The starting design is a 68-residue helical minibinder that lays its second and third helices across the strands of its target, the molybdenum cofactor biosynthesis protein F N-terminal domain-containing protein from Halodesulfovibrio.

Target sequence: MRQRVLGLLLLMSVLSGCHWCTSEVAPNELIGQTLIATLESGAFPDSTITMQFISSKDIVWKITGNLGNSTGSADYLISRVNPNTILLTWRSGQAHVSYVITMDFGSERCFLVRVDKGNNLLSEGVFAFE

Starting binder: MSELARELIELLEEEFKDDRGYGVEEYLKGMAEVIKAMARRGYSDEDIRNLAKAFAKVIRFLIEAAKQ

Structure prediction before any mutation:
């Protein structure tokens, strides 16, 4: 059991030539970084979401395409699903809309839902660091 | 849809059945779609359970924030 964990850590060390090439991301390591998601299918294809992590509490986001054209700042919440996958959410105060995006850093695939009172449809896509 | 994904969606709906005044139904519908999509993509049962737990934590936080 403990040997498998050490083996995983050693593998991550071997891949350390690019910090962002690892399959594990701690939420605090996102601070100062920007993620760009591109939605490819589902309800809002051809859409881009830019997510800039200003601090442990603040995100600046920008949306373009079929999902809309908007930008703002908000408090965000991150929860870990597994070592490679996080759930991120924030709320657009002006639109009374919440964005929920699950991001798997191992596959670079994301799953977005825009939550509002009449429309909670899934979109899928990919993401990368800027 | 896997049997686990169905069970987890039902558990989330039961957990928050009394919290309807905070937009929880909209969150639950969206999160159910994510659970089904990730199950369909072959994520493990452990991943799907952790996803449901993460959604529950987010919903509780949003409910608490709405009460203030």
């Amino acid at each position: 059991m403990r040997q498998r964990v050490l083996g995983l850590l050693l593998l991550m060390s071997v891949l350390s030539g690019c910090h962002w090439c690892t399959s594990e991301v701690a939420p605090n390591e996102l601070i100062g970084q920007t993620l760009i998601a591109t939605l490819e299918s589902g309800a809002f294809p051809d859409s881009t979401i830019t997510m800039q992590f200003i601090s442990s509490k603040d995100i600046v986001w920008k949306i373009t395409g079929n999902l809309g054209n908007s930008t703002g700042s908000a408090d965000y919440l991150i929860s870990r699903v597994n070592p490679n996958t996080i759930l991120l959410t924030w709320r657009s105060g002006q639109a009374h809309v919440s964005y929920v995006i699950t991001m798997d850093f191992g596959s670079e695939r994301c799953f977005l839902v825009r939550v509002d009172k009449g429309n909670n449809l899934l979109s899928e896509g990919v993401f990368a660091f800027e | 849809m896997s049997e686990l994904a169905r069970e987890l969606i039902e558990l989330l709906e039961e957990e928050f059945k009394d919290d309807r005044g905070y937009g929880v139904e909209e969150y639950l519908k969206g999160m159910a779609e994510v659970i089904k999509a990730m199950a369909r993509r072959g994520y493990s049962d452990e991943d799907i359970r952790n996803l449901a737990k993460a959604f529950a934590k987010v919903i509780r936080f949003l409910i608490e924030a709405a009460k203030q």

Helix 2 covers the target's F111, V113 and L122 and forms salt bridges with its E124. The following loop reaches target D104, and helix 3 lies along target L77, V81, L87 and T89. Every structure and effect described here comes from computational prediction, not measurement. Each variant is made from the best design so far, the incumbent, and compared with it.

## Variant 1

The swaps are E to A at position 33, D to H at position 47 and F to H at position 55. In helix 2, E33 grazes target N120 and L122; in helix 3, D47 hydrogen-bonds to target N82 and F55 rests on target L87. Is this variant a predicted upgrade or downgrade for binding?

A large downgrade. The binder cannot be placed reliably. Losing a hydrogen bond and making a hydrophobic contact more polar could both contribute.

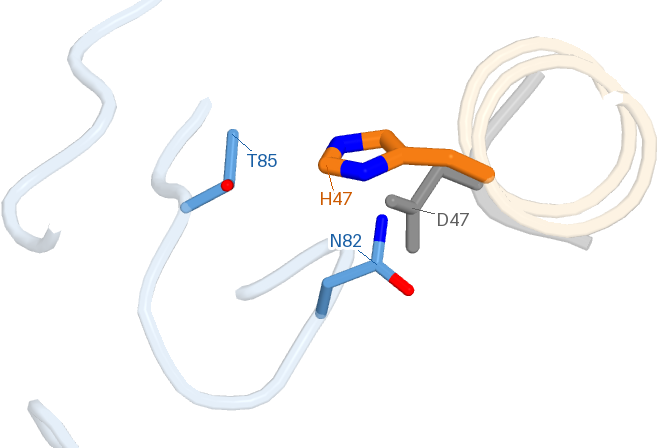
D to H at position 47 near target N82 and T85, with the old side chain gray, the new one orange and target residues blue. Throughout, dashed lines are the polar contacts of just the one model drawn; only those that persist from model to model count as bonds in the text.

## Variant 2

This variant has E to K at position 33, K to E at position 36 and L to F at position 51. In helix 2, E33 skims the target and K36 has no lasting contact; L51, in helix 3, touches target V81. Do the swaps damage predicted binding?

They don't; it improves. F51 spans target V81, L87 and T102, while K33 hydrogen-bonds to the backbone of target N120 and leans on L122. The larger ring probably covers this patch better, though no swap can take sole credit. All three carry forward.

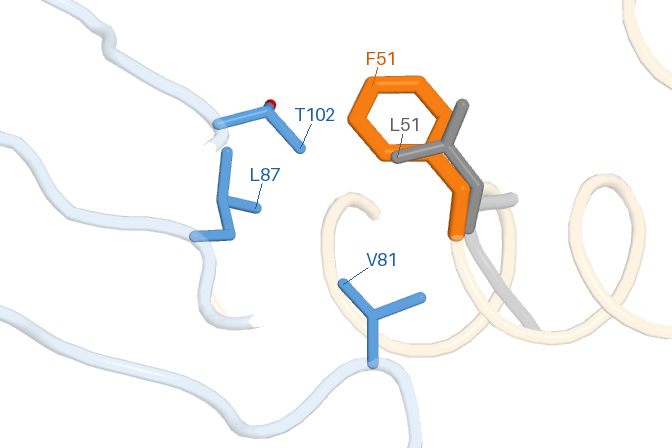
L to F at position 51 with target V81, L87 and T102, the old binder overlaid on the new pose.

## Variant 3

Here E to R at position 15 accompanies F to A at position 51. E15, in helix 1, has no steady partner on the target, whereas F51 covers target V81, L87 and T102. Is predicted binding preserved?

No, it's sharply reduced. A51 only brushes target V81, R15 stays unengaged, and binder E26 loses a hydrogen bond to target N120. A methyl group is probably too small to replace the ring.

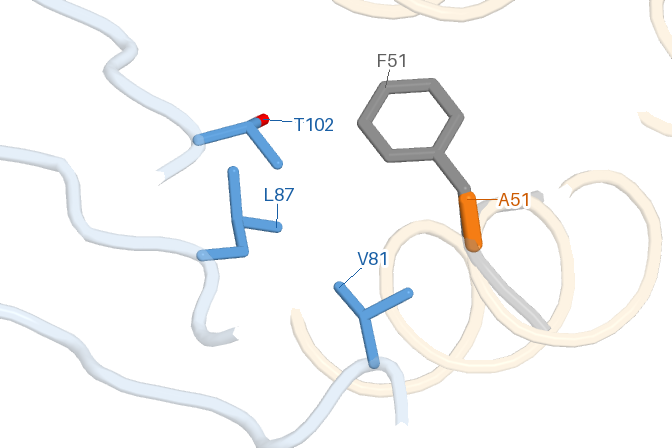
F to A at position 51, with target V81, L87 and T102.

## Variant 4

The swaps are Y to H at position 27, F to L at position 51 and F to Y at position 61. Y27, in helix 2, meets target V115; in helix 3, F51 covers its patch and F61 meets target L77. What's the predicted binding outcome?

A reduction. H27 and Y61 keep those partners, and H27 hydrogen-bonds to target S98, but L51 reaches only target V81. Thinner packing there is a plausible cause, alongside contacts lost by binder E26, K33 and V34.

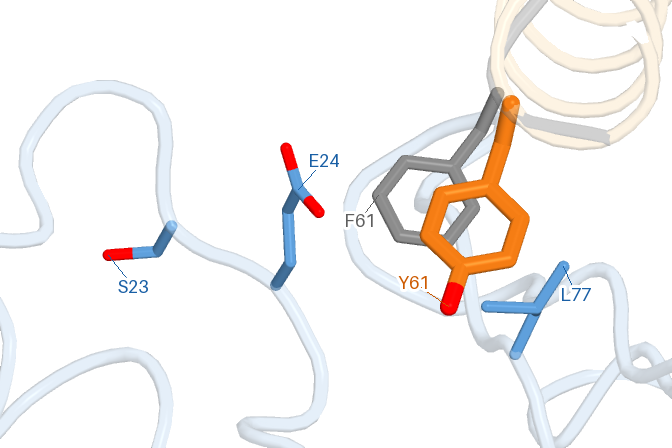
F to Y at position 61, with target S23, E24 and L77.

## Variant 5

Binder E10, in helix 1, makes no stable target contact, while A54, in helix 3, sits against target S79 and V81. With E to W at position 10 and A to L at position 54, would predicted binding get stronger?

No, it would weaken greatly, leaving no dependable bound arrangement. Leucine may crowd a spot where the helix runs close to the strands, although the tryptophan could also matter.

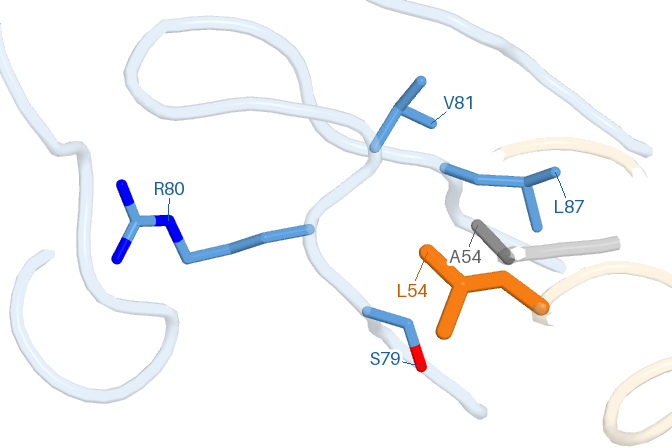
A to L at position 54, with target S79, R80, V81 and L87.

## Variant 6

This variant pairs L to F at position 11 with R to M at position 40. Binder L11, in helix 1, has no regular target contact; R40, in helix 2, forms a salt bridge with target E124. For modelled binding, is it an upgrade or a downgrade?

A steep downgrade, with the binder's placement uncertain. Methionine cannot supply the charge pair, and phenylalanine might disturb the binder's own packing.

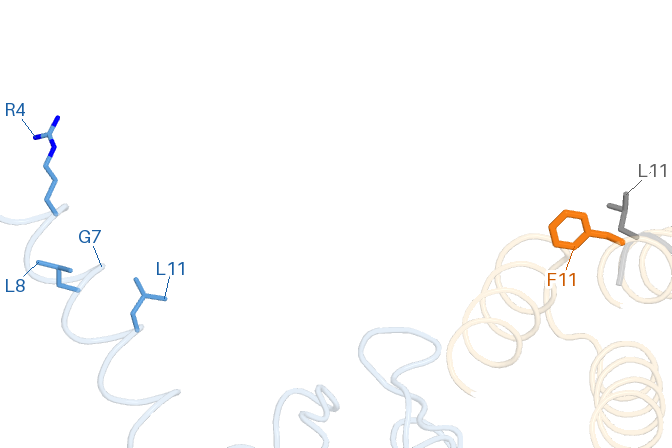
L to F at binder position 11, with the target's R4, G7, L8 and L11.

## Variant 7

The only swap is Y to K at position 43. From the binder's loop, Y43 hydrogen-bonds to target D104 and lies against F111. Does this damage predicted binding?

It does; binding is expected to suffer badly, and no clear docking emerges. Lysine could in principle pair with target D104, so the result suggests that charge is no substitute for tyrosine's ring and hydroxyl.

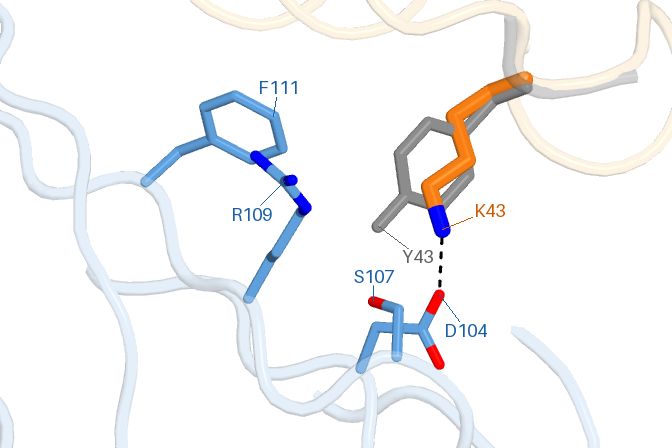
Y to K at position 43, with target D104, S107, R109 and F111.

## Variant 8

R to I at position 40 replaces the helix 2 arginine that pairs with target E124. Is computed binding preserved?

No, it's greatly reduced, and the complex is too uncertain to read contacts from. With the methionine variant, this suggests that a long, charged side chain suits the position better than a hydrophobic one.

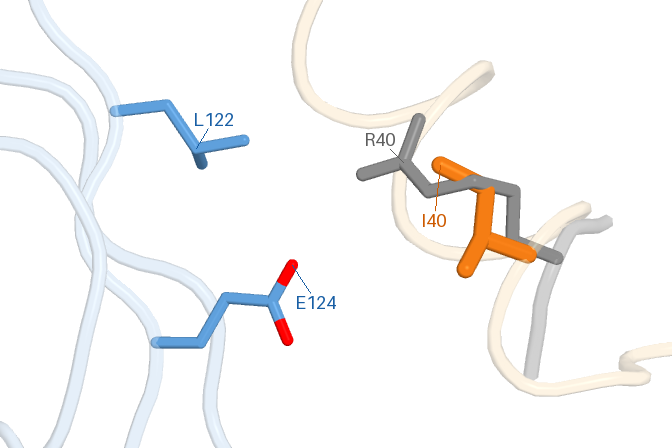
R to I at position 40, with target L122 and E124.

## Variant 9

Binder R41, in helix 2, forms a salt bridge with target E124 and lies against target F111 and the like-charged R109. What's the predicted binding outcome of R to K at position 41?

A large reduction. K41 keeps the same partners, and binder E26 adds a contact with target K117, so the contacts don't explain the drop. Arginine's flat, spread-out charged group may fit here better than lysine's compact one.

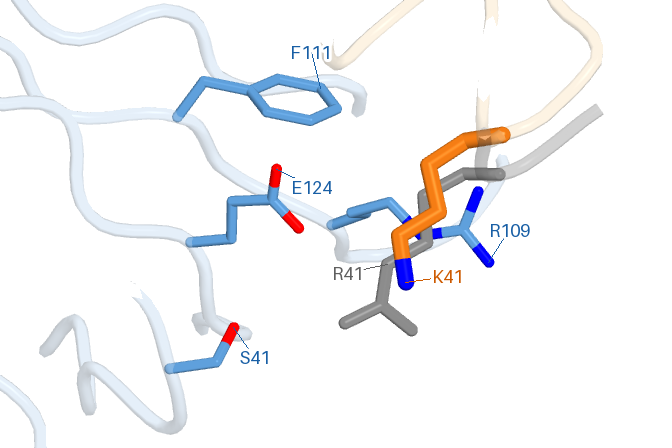
R to K at binder position 41, with the target's S41, R109, F111 and E124.

## Variant 10

The swaps are A to V at position 37, R to A at position 41 and F to H at position 55. A37 and R41 both touch target F111 from helix 2, R41 also meets target R109 and E124, and F55 covers target L87 and V100. Would modelled binding get stronger?

No, it would be far weaker, with no trustworthy placement. Crowding at 37, a missing salt bridge at 41 and added polarity at 55 are all possible causes.

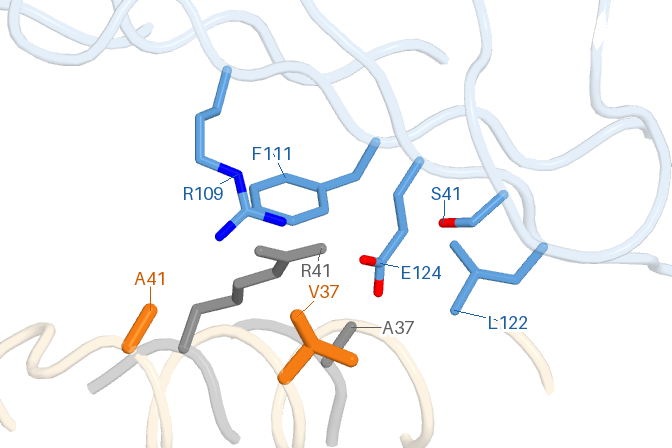
A to V at position 37 and R to A at position 41, with target R109, F111, L122 and E124.

## Variant 11

Helix 3 takes N to W at position 50 and F to I at position 61. N50 adjoins target V81, and F61 rests on target L77. Is this an upgrade or a downgrade for predicted binding?

A major downgrade. The binder finds no convincing seat on the target. Tryptophan may be too bulky, or isoleucine may lack the ring's reach.

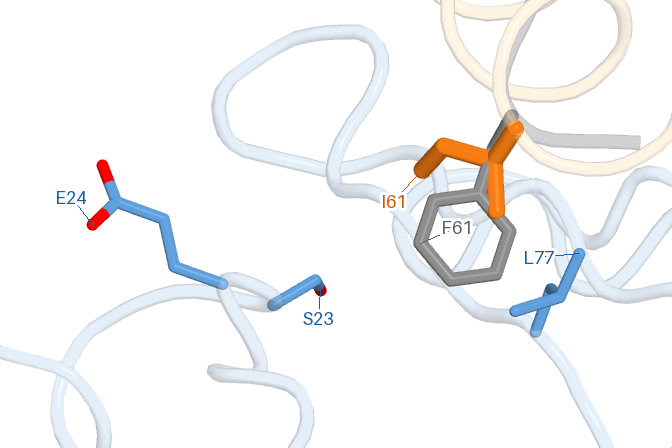
F to I at position 61, with target S23, E24 and L77.

## Variant 12

This variant combines G to R at position 30 with V to A at position 58. G30, in helix 2, just reaches target V113 and N120; V58, in helix 3, presses on target L87 and T89. Does the pair damage computed binding?

It doesn't; the prediction improves. R30 lies against target V113 and N120, and A58 keeps target T89. Binder A54 moves its contact from target V81 to L87, and binder N50 regains a hydrogen bond to the V81 backbone. A smaller residue at 58 may let helix 3 settle better, but this variant alone cannot separate the swaps. Both enter the incumbent.

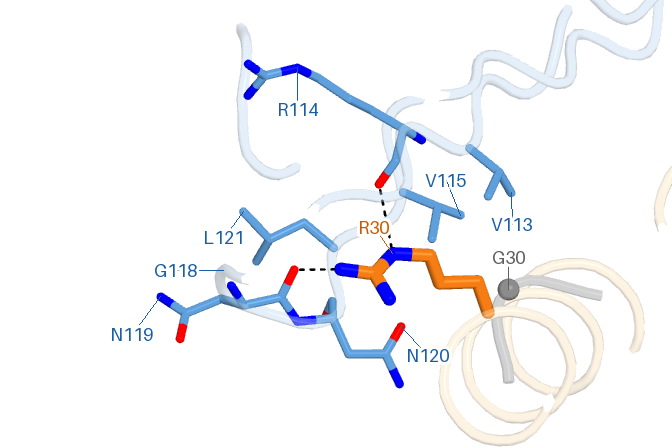
G to R at position 30, with target V113, V115, N119 and N120.

## Variant 13

The swaps are K to E at position 33, Y to F at position 43 and F to I at position 61. K33 touches target L122, Y43 engages target D104 and F111, and F61 now meets target D75, Y76, L77 and T89. Is predicted binding preserved?

No, it falls a long way, and the bound geometry is unresolved. Phenylalanine lacks the hydroxyl that bonds to target D104, but the charge reversal and the loss of the ring at 61 may matter too.

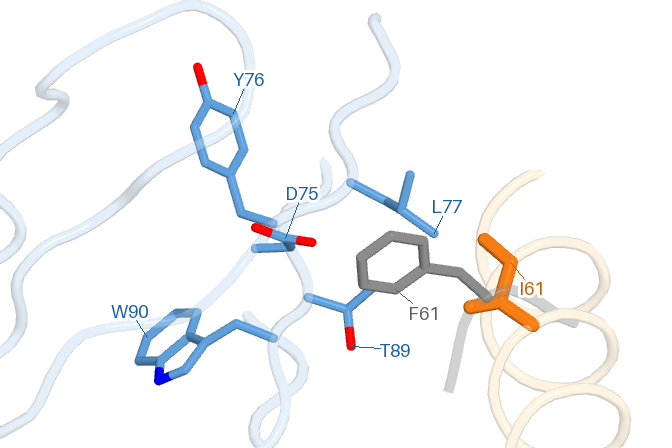
F to I at position 61, with target D75, Y76, L77, T89 and W90.

## Variant 14

Here the binder carries R to Y at position 30, F to L at position 51 and F to Y at position 61. R30 meets target V113 and N120, F51 covers target V81, L87 and T102, and F61 sits by target D75 to L77 and T89. What's the expected binding outcome?

A large reduction. Y30 hydrogen-bonds to the backbone of target N120 and Y61 to target D75, but the binder shifts, L51 retains only target V81, and binder Y27 leaves target S98. The new hydrogen bonds apparently fail to make up for the altered fit.

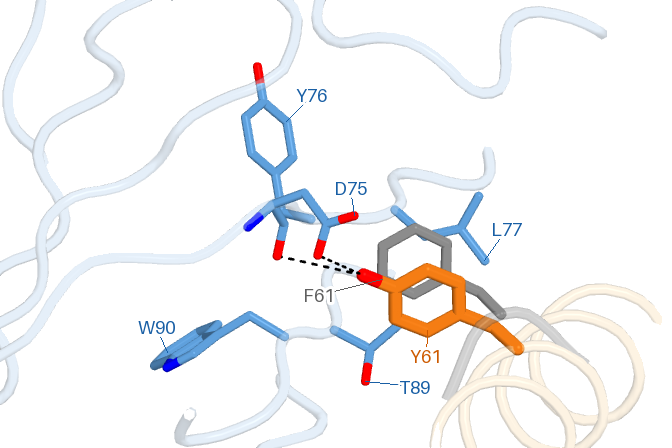
F to Y at position 61, with target D75, Y76, L77, T89 and W90.

## Variant 15

Binder Y27 hydrogen-bonds to target S98 and nestles against S98 and V115. If the binder carried Y to T at position 27, would its predicted binding get stronger?

No, it would stay about the same, and the incumbent stands. T27 hydrogen-bonds to target N120 instead, which may compensate. Binder K33 loses target L122 and binder R40 loses its salt bridge, so that bridge may not fully explain the sensitivity of position 40.

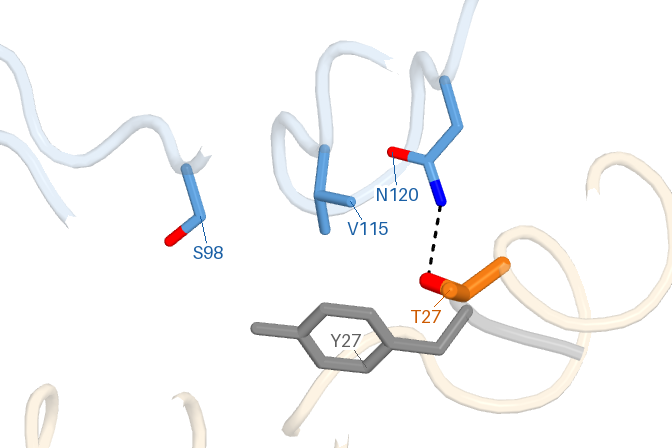
Y to T at position 27, with target S98, V115 and N120.

## Variant 16

R to G at position 30 removes the side chain lying against target V113 and N120. For predicted binding, is this an upgrade or a downgrade?

An upgrade, and the swap is kept. G30 makes only glancing contact, but binder K33 now hydrogen-bonds to both backbone and side chain of target N120, and binder E26 touches target G118. Glycine probably leaves these neighbours room to approach. The design now differs from variant 2 only by A58, which assigns the gain over that variant to the alanine.

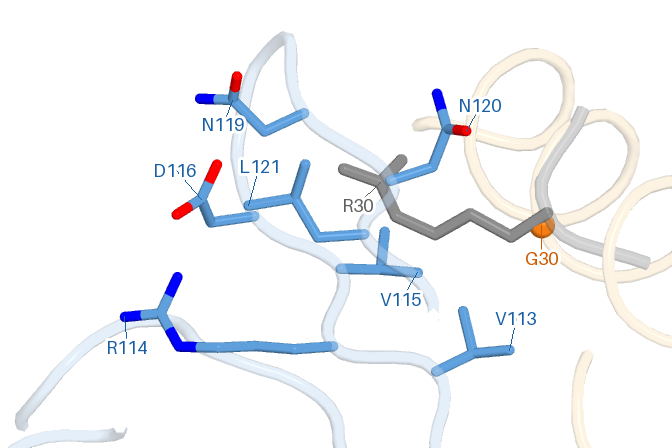
R to G at position 30, with target V113, V115, N119 and N120.

## Variant 17

The swaps are R to E at position 41, F to Q at position 55 and A to E at position 66. R41 meets target R109, F111 and E124, F55 covers target L87 and V100, and A66, late in helix 3, touches target R91. Do they damage modelled binding?

They do; it suffers severely. E41 forms a salt bridge with target R109 but sits near the like-charged E124. Q55 keeps only target L87, and E66 scarcely reaches target R91. Repulsion and lost packing probably outweigh the new charge pair.

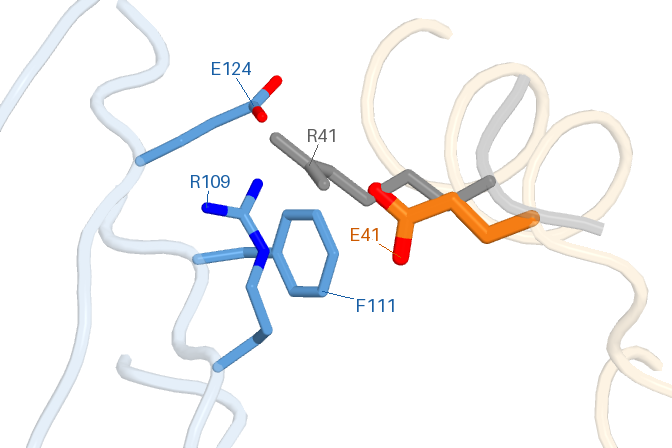
R to E at position 41, with target R109, F111 and E124.

## What this target wants

The best design is variant 16, predicted to bind far better than the start, with a confidently modelled interface. It carries E to K at position 33, K to E at position 36, L to F at position 51 and V to A at position 58.

Final binder: MSELARELIELLEEEFKDDRGYGVEEYLKGMAKVIEAMARRGYSDEDIRNFAKAFAKAIRFLIEAAKQ

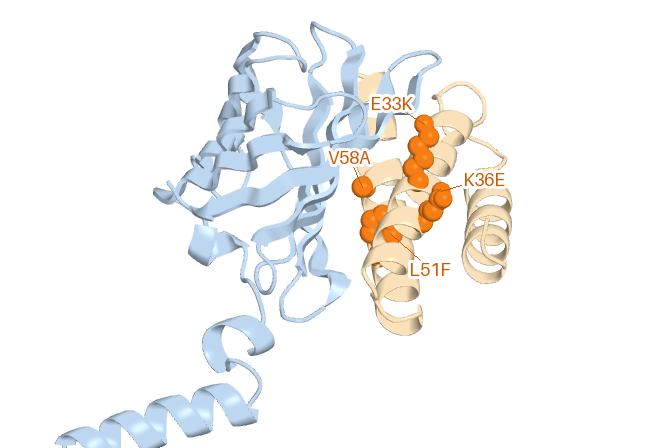
The whole final complex, with the target pale blue, the binder pale orange and side chains that differ from the start as orange spheres.

Around target D104, F111 and E124, the predictions favor arginine at binder positions 40 and 41 and tyrosine at 43, each supported by a single swap. Along helix 3, they favor phenylalanine at 51, 55 and 61, covering target V81, L87, V100 and L77, though that evidence comes from combined swaps. The same caution applies to lysine at binder position 33, beside target N120.

Between these larger residues, the predictions favor small ones: glycine at 30, alanine at 58 and, less certainly, alanine at 37 and 54. Position 27 accepts tyrosine or threonine. They disfavor hydrophobic replacements at 40, lysine at 41 or 43, smaller or more polar substitutes for the three phenylalanines, and extra bulk at the small positions, even where it adds contacts.